# Fitting a nanobody to a phenylalanine-rich surface

Phenylalanine side chains offer a binder plenty of oily surface to bury, but no conventional hydrogen bonds to fix its orientation. That was the problem posed by this site on a TfoX N-terminal domain-containing protein from Gemmatimonadota, where aromatic rings lay across strands and loops among scattered charges.

Target sequence: MALAHRRNDAYQVVRAAILAMPLVTTKRMFGADAFFTGNRMFAFLFDEAIVLKLPETERQDVLDTRQAKPFLTPDQSAFGRWVETPILGSEAASRSIRLAAAAHALARSPQHDGPRKRRRLSRRRAVAVE

Starting nanobody (VHH): QVKLEESGGGLVQAGGSLRLSCAASERTDSIVLMAWFRQAPGAEREFVAVIMMGDDDTYYADSVKGRFTISRDNAKVTVYLQMNNLKREDTAVYFCAVLEFRRVGRRVERDYYWGQGTQVTVSS

The predicted pose of the binder on its target:
């Protein structure tokens, strides 16, 4: 019981903070709570760790400072911007919430990989219906 | 154990197309990503494409970008590799692979599973 209470505290604090972000939904996946904004998953949370998709500069920063480990494909090759970091402890929970906010912001940003540059002008916000 | 069933390989002329399939069964709700790898004769296995099962985020090896597309079935844990404009250098055994997150006590272990492979042969 005591161990479950300690993990529940950090887990619930991190979970509640992520759910308070704009336009976030959650779904049980991978034995974890997965968090989405729209159809984009930006994090999934376990009892003792969280996996996050970060902007590249922030990803590099947390890897360089060993605050996170890279999330790797089966052959240990690059897997985009995903990282894994522990959540237990007040500093780790606070860091995890900050990193989840960065992951959320990345997931909210427009994505573009085609020849059309007009997608970059979505700052008109299509009349900002959100 | 996660079980993988690959299909769709075969003989095709250069410039042609093939579509590979990989269906996962058993413990499929713990699968985080599915990927395709390939191994040509006398070569090491190399990465081809990967898809994240939660949001369909994808990533490709440079050698296949623009020609290959990984996708998945919304209803099943099945991934596809659509291979267009095939070249002789695409000849290889193609393997499906998965990453599973499995809870062991209070820890989450990552396990990797590989399919048996399916042969793709591109003739000139």
């Amino acid at each position: 019981m005591a161990l479950a209470h300690r993990r529940n505290d950090a887990y619930q604090v991190v979970r509640a903070a992520i759910l308070a972000m704009p336009l976030v939904t959650t779904k049980r996946m991978f034995g974890a709570d997965a968090f989405f904004t729209g159809n984009r998953m930006f994090a999934f949370l376990f009892d003792e760790a969280i996996v996050l998709k970060l902007p590249e500069t922030e990803r590099q920063d947390v890897l360089d400072t060993r605050q996170a480990k890279p999330f790797l494909t089966p052959d240990q090759s690059a897997f985009g911007r995903w990282v894994e970091t522990p959540i237990l402890g007040s500093e780790a929970a606070s860091r995890s919430i900050r990193l989840a906010a960065a992951a959320h912001a990345l997931a909210r940003s427009p994505q573009h990989d085609g020849p059309r540059k007009r997608r970059r002008l979505s700052r008109r916000r299509a009349v900002a219906v959100e | 154990q996660v079980k993988l069933e690959e299909s769709g390989g075969g003989l095709v002329q250069a410039g042609g197309s093939l579509r590979l399939s990989c269906a996962a069964s058993e413990r499929t709700d713990s699968i985080v990503l599915m990927a395709w790898f390939r191994q040509a004769p006398g070569a090491e296995r190399e990465f081809v494409a990967v898809i994240m099962m939660g949001d369909d985020d994808t990533y490709y090896a440079d050698s296949v970008k623009g020609r290959f597309t990984i996708s998945r079935d919304n209803a099943k844990v099945t991934v596809y590799l659509q291979m267009n404009n095939l070249k002789r250098e695409d000849t290889a055994v193609y393997f499906c692979a998965v990453l599973e997150f499995r809870r062991v006590g209070r820890r989450v272990e990552r396990d990797y599973y590989w399919g048996q492979g399916t042969q793709v042969t591109v003739s000139s």

All structures were modelled, and computation rather than experiment decided whether a mutation helped binding, hurt it or made no difference. Numbering is sequential along each chain, with no antibody scheme.

At the start, nanobody residues Val32, Leu33, Val50, Met52 and Phe101 lay against the target's phenylalanines. The nanobody's Asp57, Arg103 and Arg110 formed salt bridges with target Lys53, Asp47 and Glu84, respectively. A script chose mutations in the nanobody, and each variant was compared with its parent, the best design up to that point.

## 1. Positions 33 and 55

The first variant changed leucine 33 to alanine and aspartate 55 to lysine. Of the two designs, the predicted better binder was the parent, by far.

Leu33 had rested on target Pro74 and Phe79, while Asp55 had hydrogen-bonded to the backbone of target Met41. The variant could not be placed reliably, so its contacts were unknown. Lost nonpolar surface, the reversed charge or both may have been responsible.

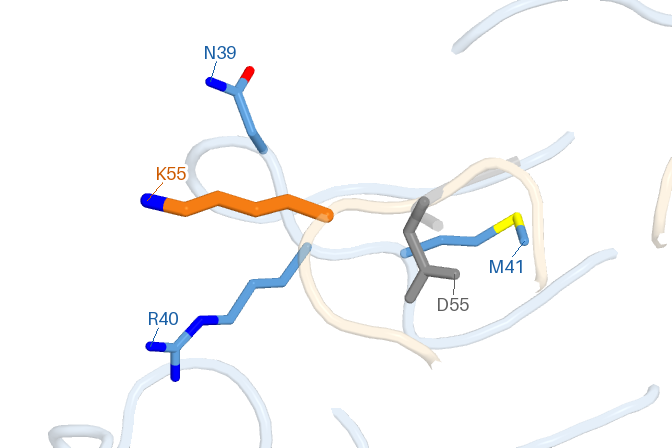
Aspartate 55 to lysine beside target Asn39, Arg40 and Met41, with the old side chain gray, the new one orange and target residues blue. These views use one predicted model apiece and draw its polar contacts as dashes; a bond that most other predictions lack is treated as absent in the text.

## 2. Positions 33, 54 and 101

Changing leucine 33 to isoleucine, glycine 54 to alanine and phenylalanine 101 to asparagine left the predicted hold looser than the parent's.

Phe101 had sat against target Phe44, Phe46 and Phe71, where a small polar amide would probably be a poor substitute. With no dependable pose and three simultaneous mutations, however, the cause stayed open.

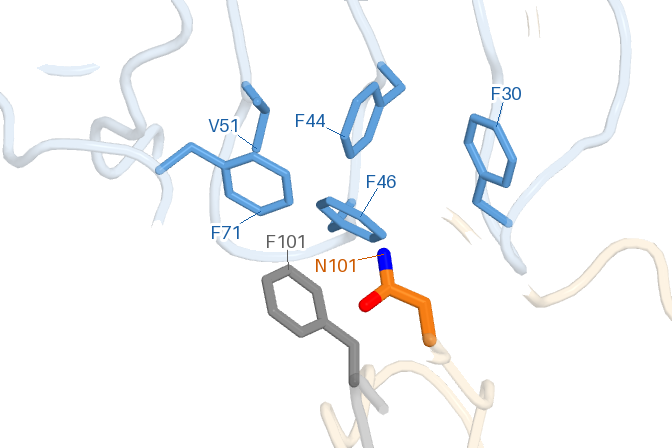
Phenylalanine 101 to asparagine, with target Phe44, Phe46 and Phe71.

## 3. Positions 29, 101 and 110

Next came aspartate 29 to asparagine, phenylalanine 101 to glycine and arginine 110 to proline. Computed binding was greatly diminished.

Asp29 had bonded to target Phe30 through its backbone, which asparagine could in principle also do. Glycine removed an entire ring, though, and proline could not replace the salt bridge to target Glu84. Both may also have disturbed the CDR3 loop, but the model was too uncertain to tell.

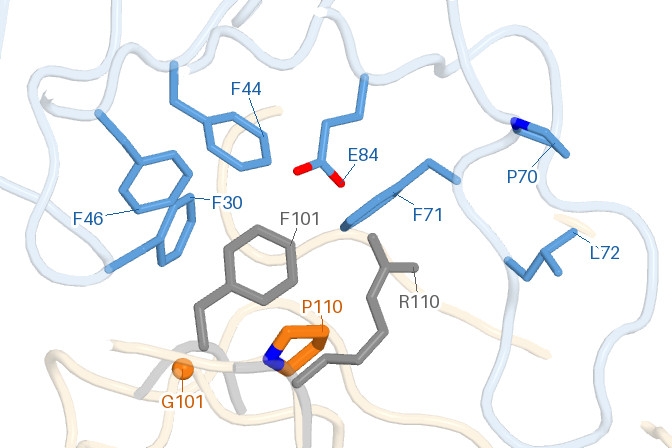
Phenylalanine 101 to glycine and arginine 110 to proline, overlaid on the parent's pose near target Phe44, Phe46, Phe71 and Glu84.

## 4. Positions 57 and 101

Between the parent and a variant changing aspartate 57 to asparagine and phenylalanine 101 to tyrosine, the better binder was predicted to be the parent.

Tyr101 kept the aromatic contacts and added a hydrogen bond to target Glu84. Neutral Asn57 lost the salt bridge and only grazed target Lys53, which gained a hydrogen bond with nanobody Tyr59. The new bonds may not have repaid the lost charge pair.

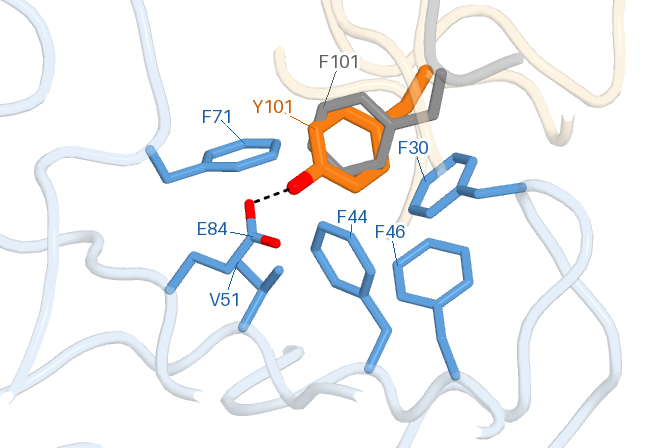
Phenylalanine 101 to tyrosine, with target Phe44, Phe46, Phe71 and Glu84.

## 5. Positions 58, 101 and 111

Mutating threonine 58 to lysine, phenylalanine 101 to methionine and aspartate 111 to tyrosine made the modelled grip much tighter. This variant became the parent.

Met101 retained target Phe46 and Phe71 but let go of Phe44, while nanobody Leu33 picked up target Phe71 and Thr73. Flexible methionine may have settled among the rings more easily than another rigid ring. Positions 58 and 111 made no lasting target contact before or after, but both mutations made the nanobody's net charge more positive, so methionine could not take sole credit.

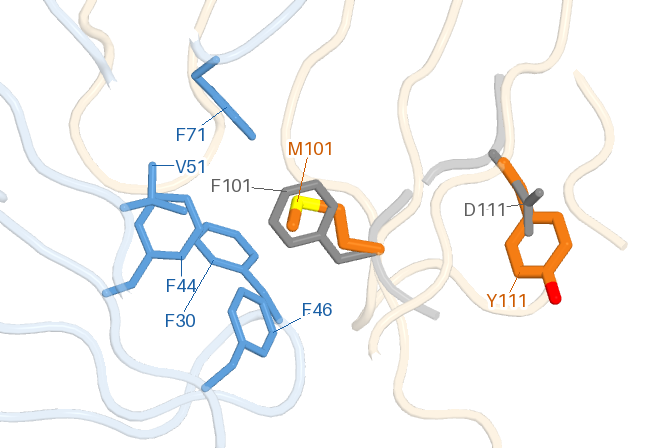
Phenylalanine 101 to methionine and aspartate 111 to tyrosine, with target Phe44, Phe46 and Phe71.

## 6. Positions 103 and 112

This variant changed arginine 103 to lysine and tyrosine 112 to aspartate, both in CDR3. Predicted binding was enhanced, and both mutations were carried forward.

Lys103 preserved the salt bridge to target Asp47. Asp112 still touched target Pro74, but lacked the tyrosine's hydrogen bond to Gln76. Nanobody Arg110 traded its salt bridge with target Glu84 for a hydrogen bond to the backbone of Leu72. These mixed changes did not clearly explain the gain.

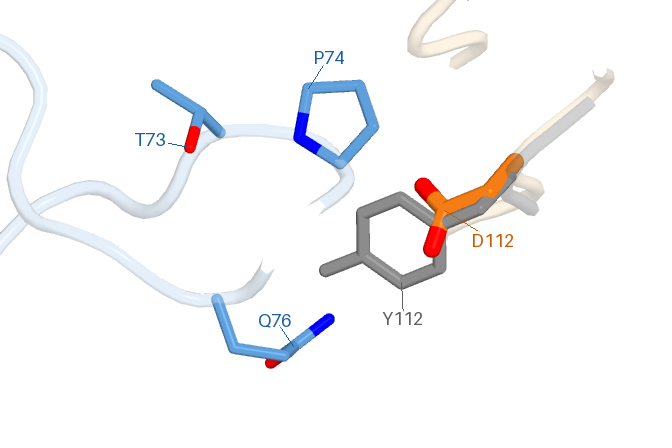
Tyrosine 112 to aspartate, with target Thr73, Pro74 and Gln76.

## 7. Positions 52 and 107

With methionine 52 changed to isoleucine and arginine 107 to histidine, the stronger predicted binder of the pair was the parent.

In CDR2, Ile52 kept target Met41, Phe79 and Trp82 but no longer reached Phe44. His107 hydrogen-bonded to target Glu48, which arginine had only brushed. The shorter reach of isoleucine plausibly cost more than that bond returned.

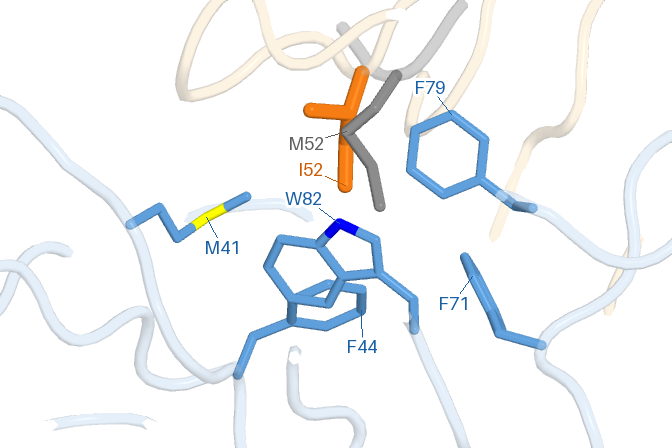
Methionine 52 to isoleucine, with target Met41, Phe44, Phe79 and Trp82.

## 8. Positions 56 and 99

Changing aspartate 56 to glutamine and leucine 99 to tyrosine left the computed hold far looser.

Neither residue at 56 engaged the target steadily, and Tyr99 met target Phe71 and Pro74 just as leucine had. Nanobody Arg110 lost its packing against target Leu72, while Met52 and Asp57 in CDR2 gained contacts. Little here accounted for so large a drop, although the bulkier ring may have crowded the target loop.

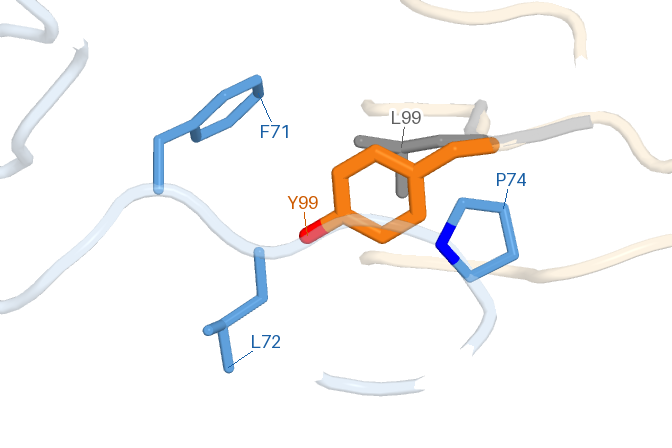
Leucine 99 to tyrosine, with target Phe71, Leu72 and Pro74.

## 9. Positions 100 and 101

Here the mutations were glutamate 100 to glutamine and methionine 101 to leucine. Predicted binding was essentially unaffected, and the parent was kept.

Leu101 lay against target Phe46 and Phe71 as methionine had, and position 100 had no steady partner either way. This suggested that position 101 did not depend on sulfur, and that a similarly sized nonpolar chain could serve.

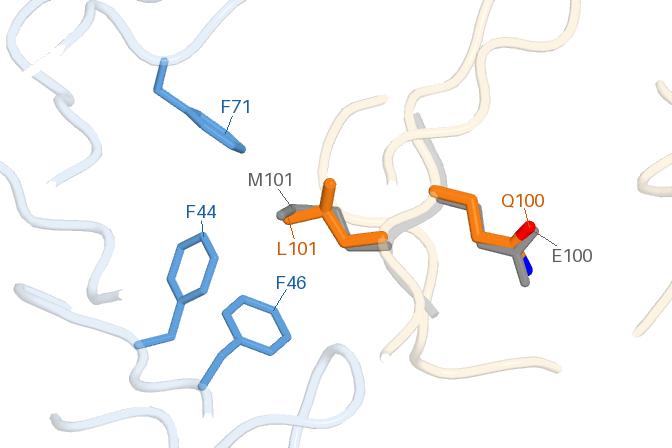
Methionine 101 to leucine and glutamate 100 to glutamine, with target Phe44, Phe46 and Phe71.

## 10. Positions 33 and 56

A variant changing leucine 33 to isoleucine and aspartate 56 to methionine was set against the parent. Of the two, the parent was expected to bind better.

Ile33 held on to target Phe71 and Phe79 but lost Thr73, and position 56 again made no steady contact. Moving the branch closer to the backbone probably spoiled the fit of this CDR1 residue, although an indirect effect from 56 remained possible.

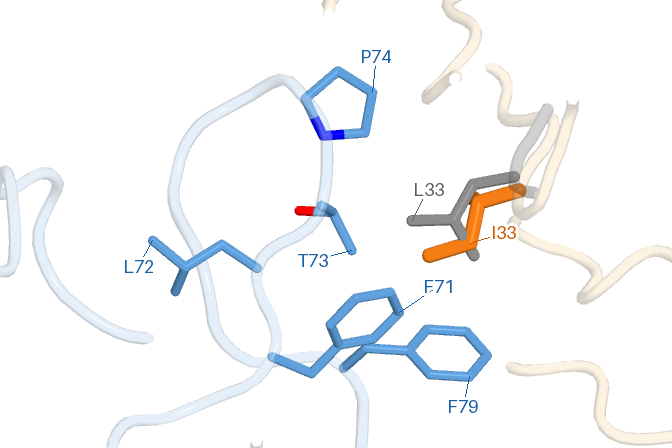
Leucine 33 to isoleucine, with target Phe71, Thr73 and Phe79.

## 11. Positions 32, 103 and 108

Together, valine 32 to tyrosine, lysine 103 to asparagine and valine 108 to isoleucine loosened the predicted grip sharply.

Tyr32 exchanged target Phe71 for Phe46 and bonded to the backbone of Phe30. Asn103 replaced the salt bridge to target Asp47 with hydrogen bonds, and Ile108 reached target Ala49 as well as Phe46. Elsewhere, nanobody Asp55 lost its hydrogen bond to target Met41. Extra bulk or the missing charge may have outweighed the added contacts.

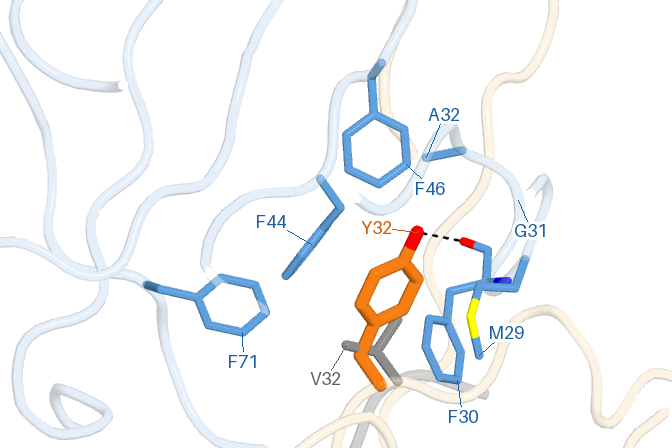
Valine 32 to tyrosine, with target Phe30, Phe44, Phe46 and Phe71.

## 12. Positions 33 and 54

This variant combined leucine 33 to phenylalanine with glycine 54 to arginine. Modelled binding was severely diminished.

Leu33 had fitted against target Phe71, Thr73 and Phe79, and Gly54 had skimmed target Met29, Phe30, Phe36 and Met41. No trustworthy pose emerged. The ring may have been too large, or a long, charged arginine unwelcome beside that oily patch.

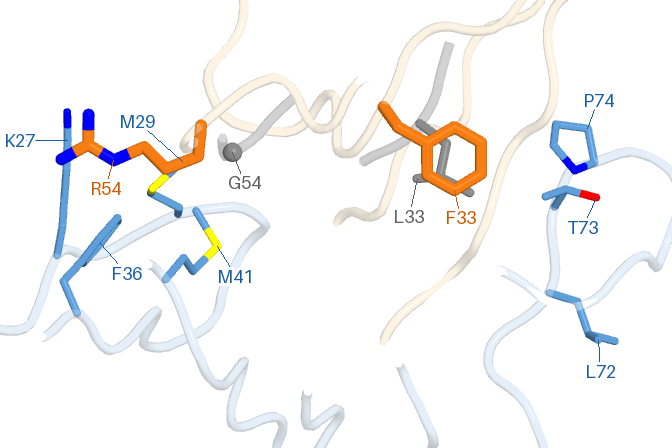
Leucine 33 to phenylalanine and glycine 54 to arginine, with target Met29, Phe36, Met41, Thr73 and Pro74.

## 13. Positions 33 and 58

When leucine 33 was changed to methionine and lysine 58 to arginine, the better computed binder was the parent.

Met33 kept all of leucine's partners and added target Pro74, while position 58 remained without a steady contact. The contacts did not explain the loss, though immobilizing a more flexible chain may have carried a cost.

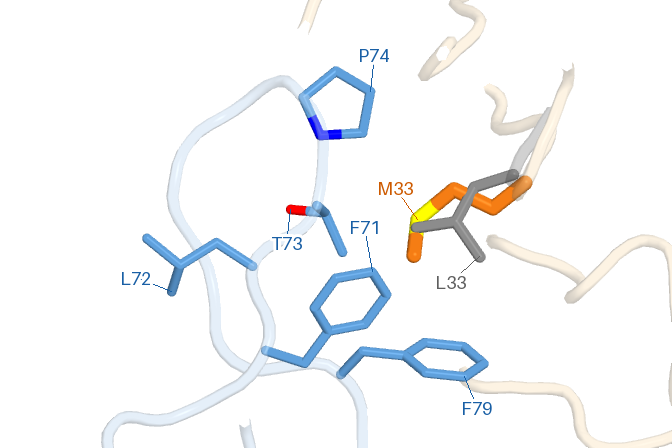
Leucine 33 to methionine, with target Phe71, Thr73, Pro74 and Phe79.

## 14. Positions 55 and 99

Mutating aspartate 55 to glycine and leucine 99 to glycine left the predicted hold tighter, and this variant became the parent.

Gly55 gave up the hydrogen bond to target Met41, and Gly99 left target Phe71 and scarcely reached Pro74. Nanobody Met52 lost target Met41 but gained Phe71, and nanobody Asp57 settled against target Lys53 and Phe79. Removing side chains may have let the surfaces seat more comfortably. The same new contacts had appeared in variant 8, however, so they alone could not explain the improvement.

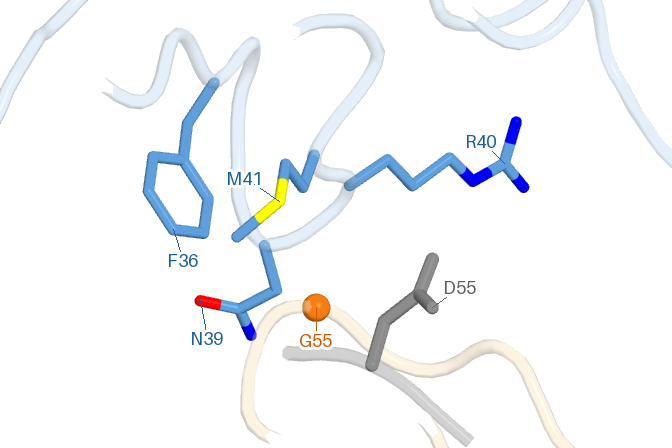
Aspartate 55 to glycine, with target Phe36, Asn39, Arg40 and Met41.

## 15. Positions 29, 50 and 55

This variant changed aspartate 29 to glutamate, valine 50 to tyrosine and glycine 55 to leucine. Predicted binding fell steeply, and the parent stayed.

Val50 had nestled against target Thr73 and Phe79, whereas the other two positions had touched the target only lightly. Every replacement was larger, so crowding was plausible, but the variant's placement was too uncertain to confirm it.

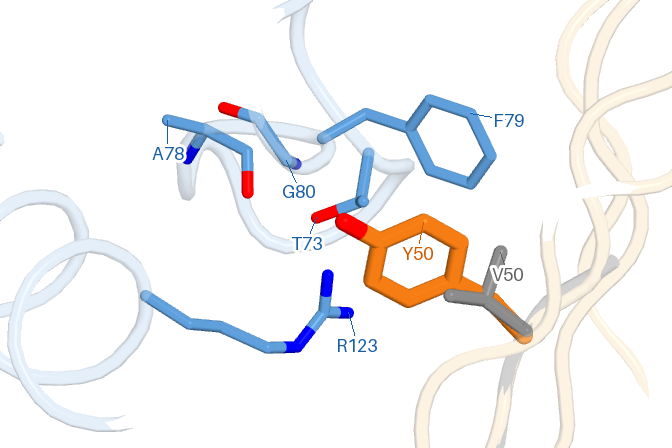
Valine 50 to tyrosine, overlaid on the parent's pose near target Thr73, Phe79 and Gly80.

## What this target wants from a binder

The best design was variant 14, predicted to bind far better than the start. It had acquired Gly55, Lys58, Gly99, Met101, Lys103, Tyr111 and Asp112.

Final sequence: QVKLEESGGGLVQAGGSLRLSCAASERTDSIVLMAWFRQAPGAEREFVAVIMMGGDDKYYADSVKGRFTISRDNAKVTVYLQMNNLKREDTAVYFCAVGEMRKVGRRVERYDYWGQGTQVTVSS

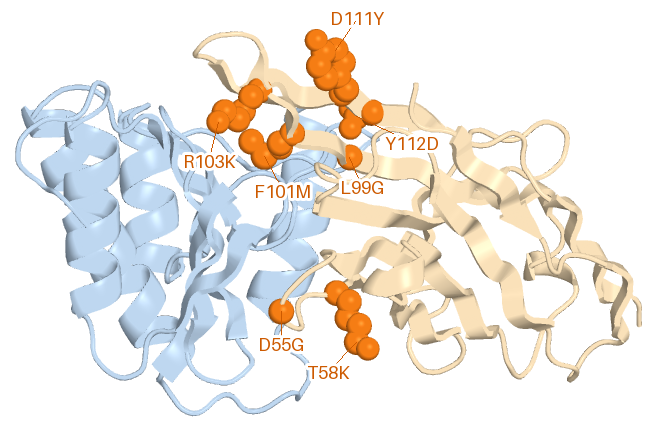
The final complex, with the target pale blue, the nanobody pale orange and side chains that differ from the start as orange spheres.

The predictions favored meeting the target's rings with nonaromatic, nonpolar side chains. The nanobody's Val32, Leu33, Val50, Met52, Met101 and Val108 together covered target Phe30, Phe44, Phe46, Phe71, Phe79 and Trp82. Position 101 appeared to accept methionine or leucine, whereas every variant that replaced Leu33 fared worse.

Around that core, the favored designs kept an acid at 57 for target Lys53 and a base at 103 for target Asp47. In the final model, nanobody Ala97, Asp112 and Trp114 lay against target Pro74, with Asp112 now also hydrogen-bonded to target Gln76.

Because mutations always came in groups, these preferences remained inferences. On balance, the predictions favored keeping positions 54, 55 and 99 small, preserving both salt bridges, and avoiding aromatic bulk at 32, 33, 50 and 99 or a small or polar residue at 101.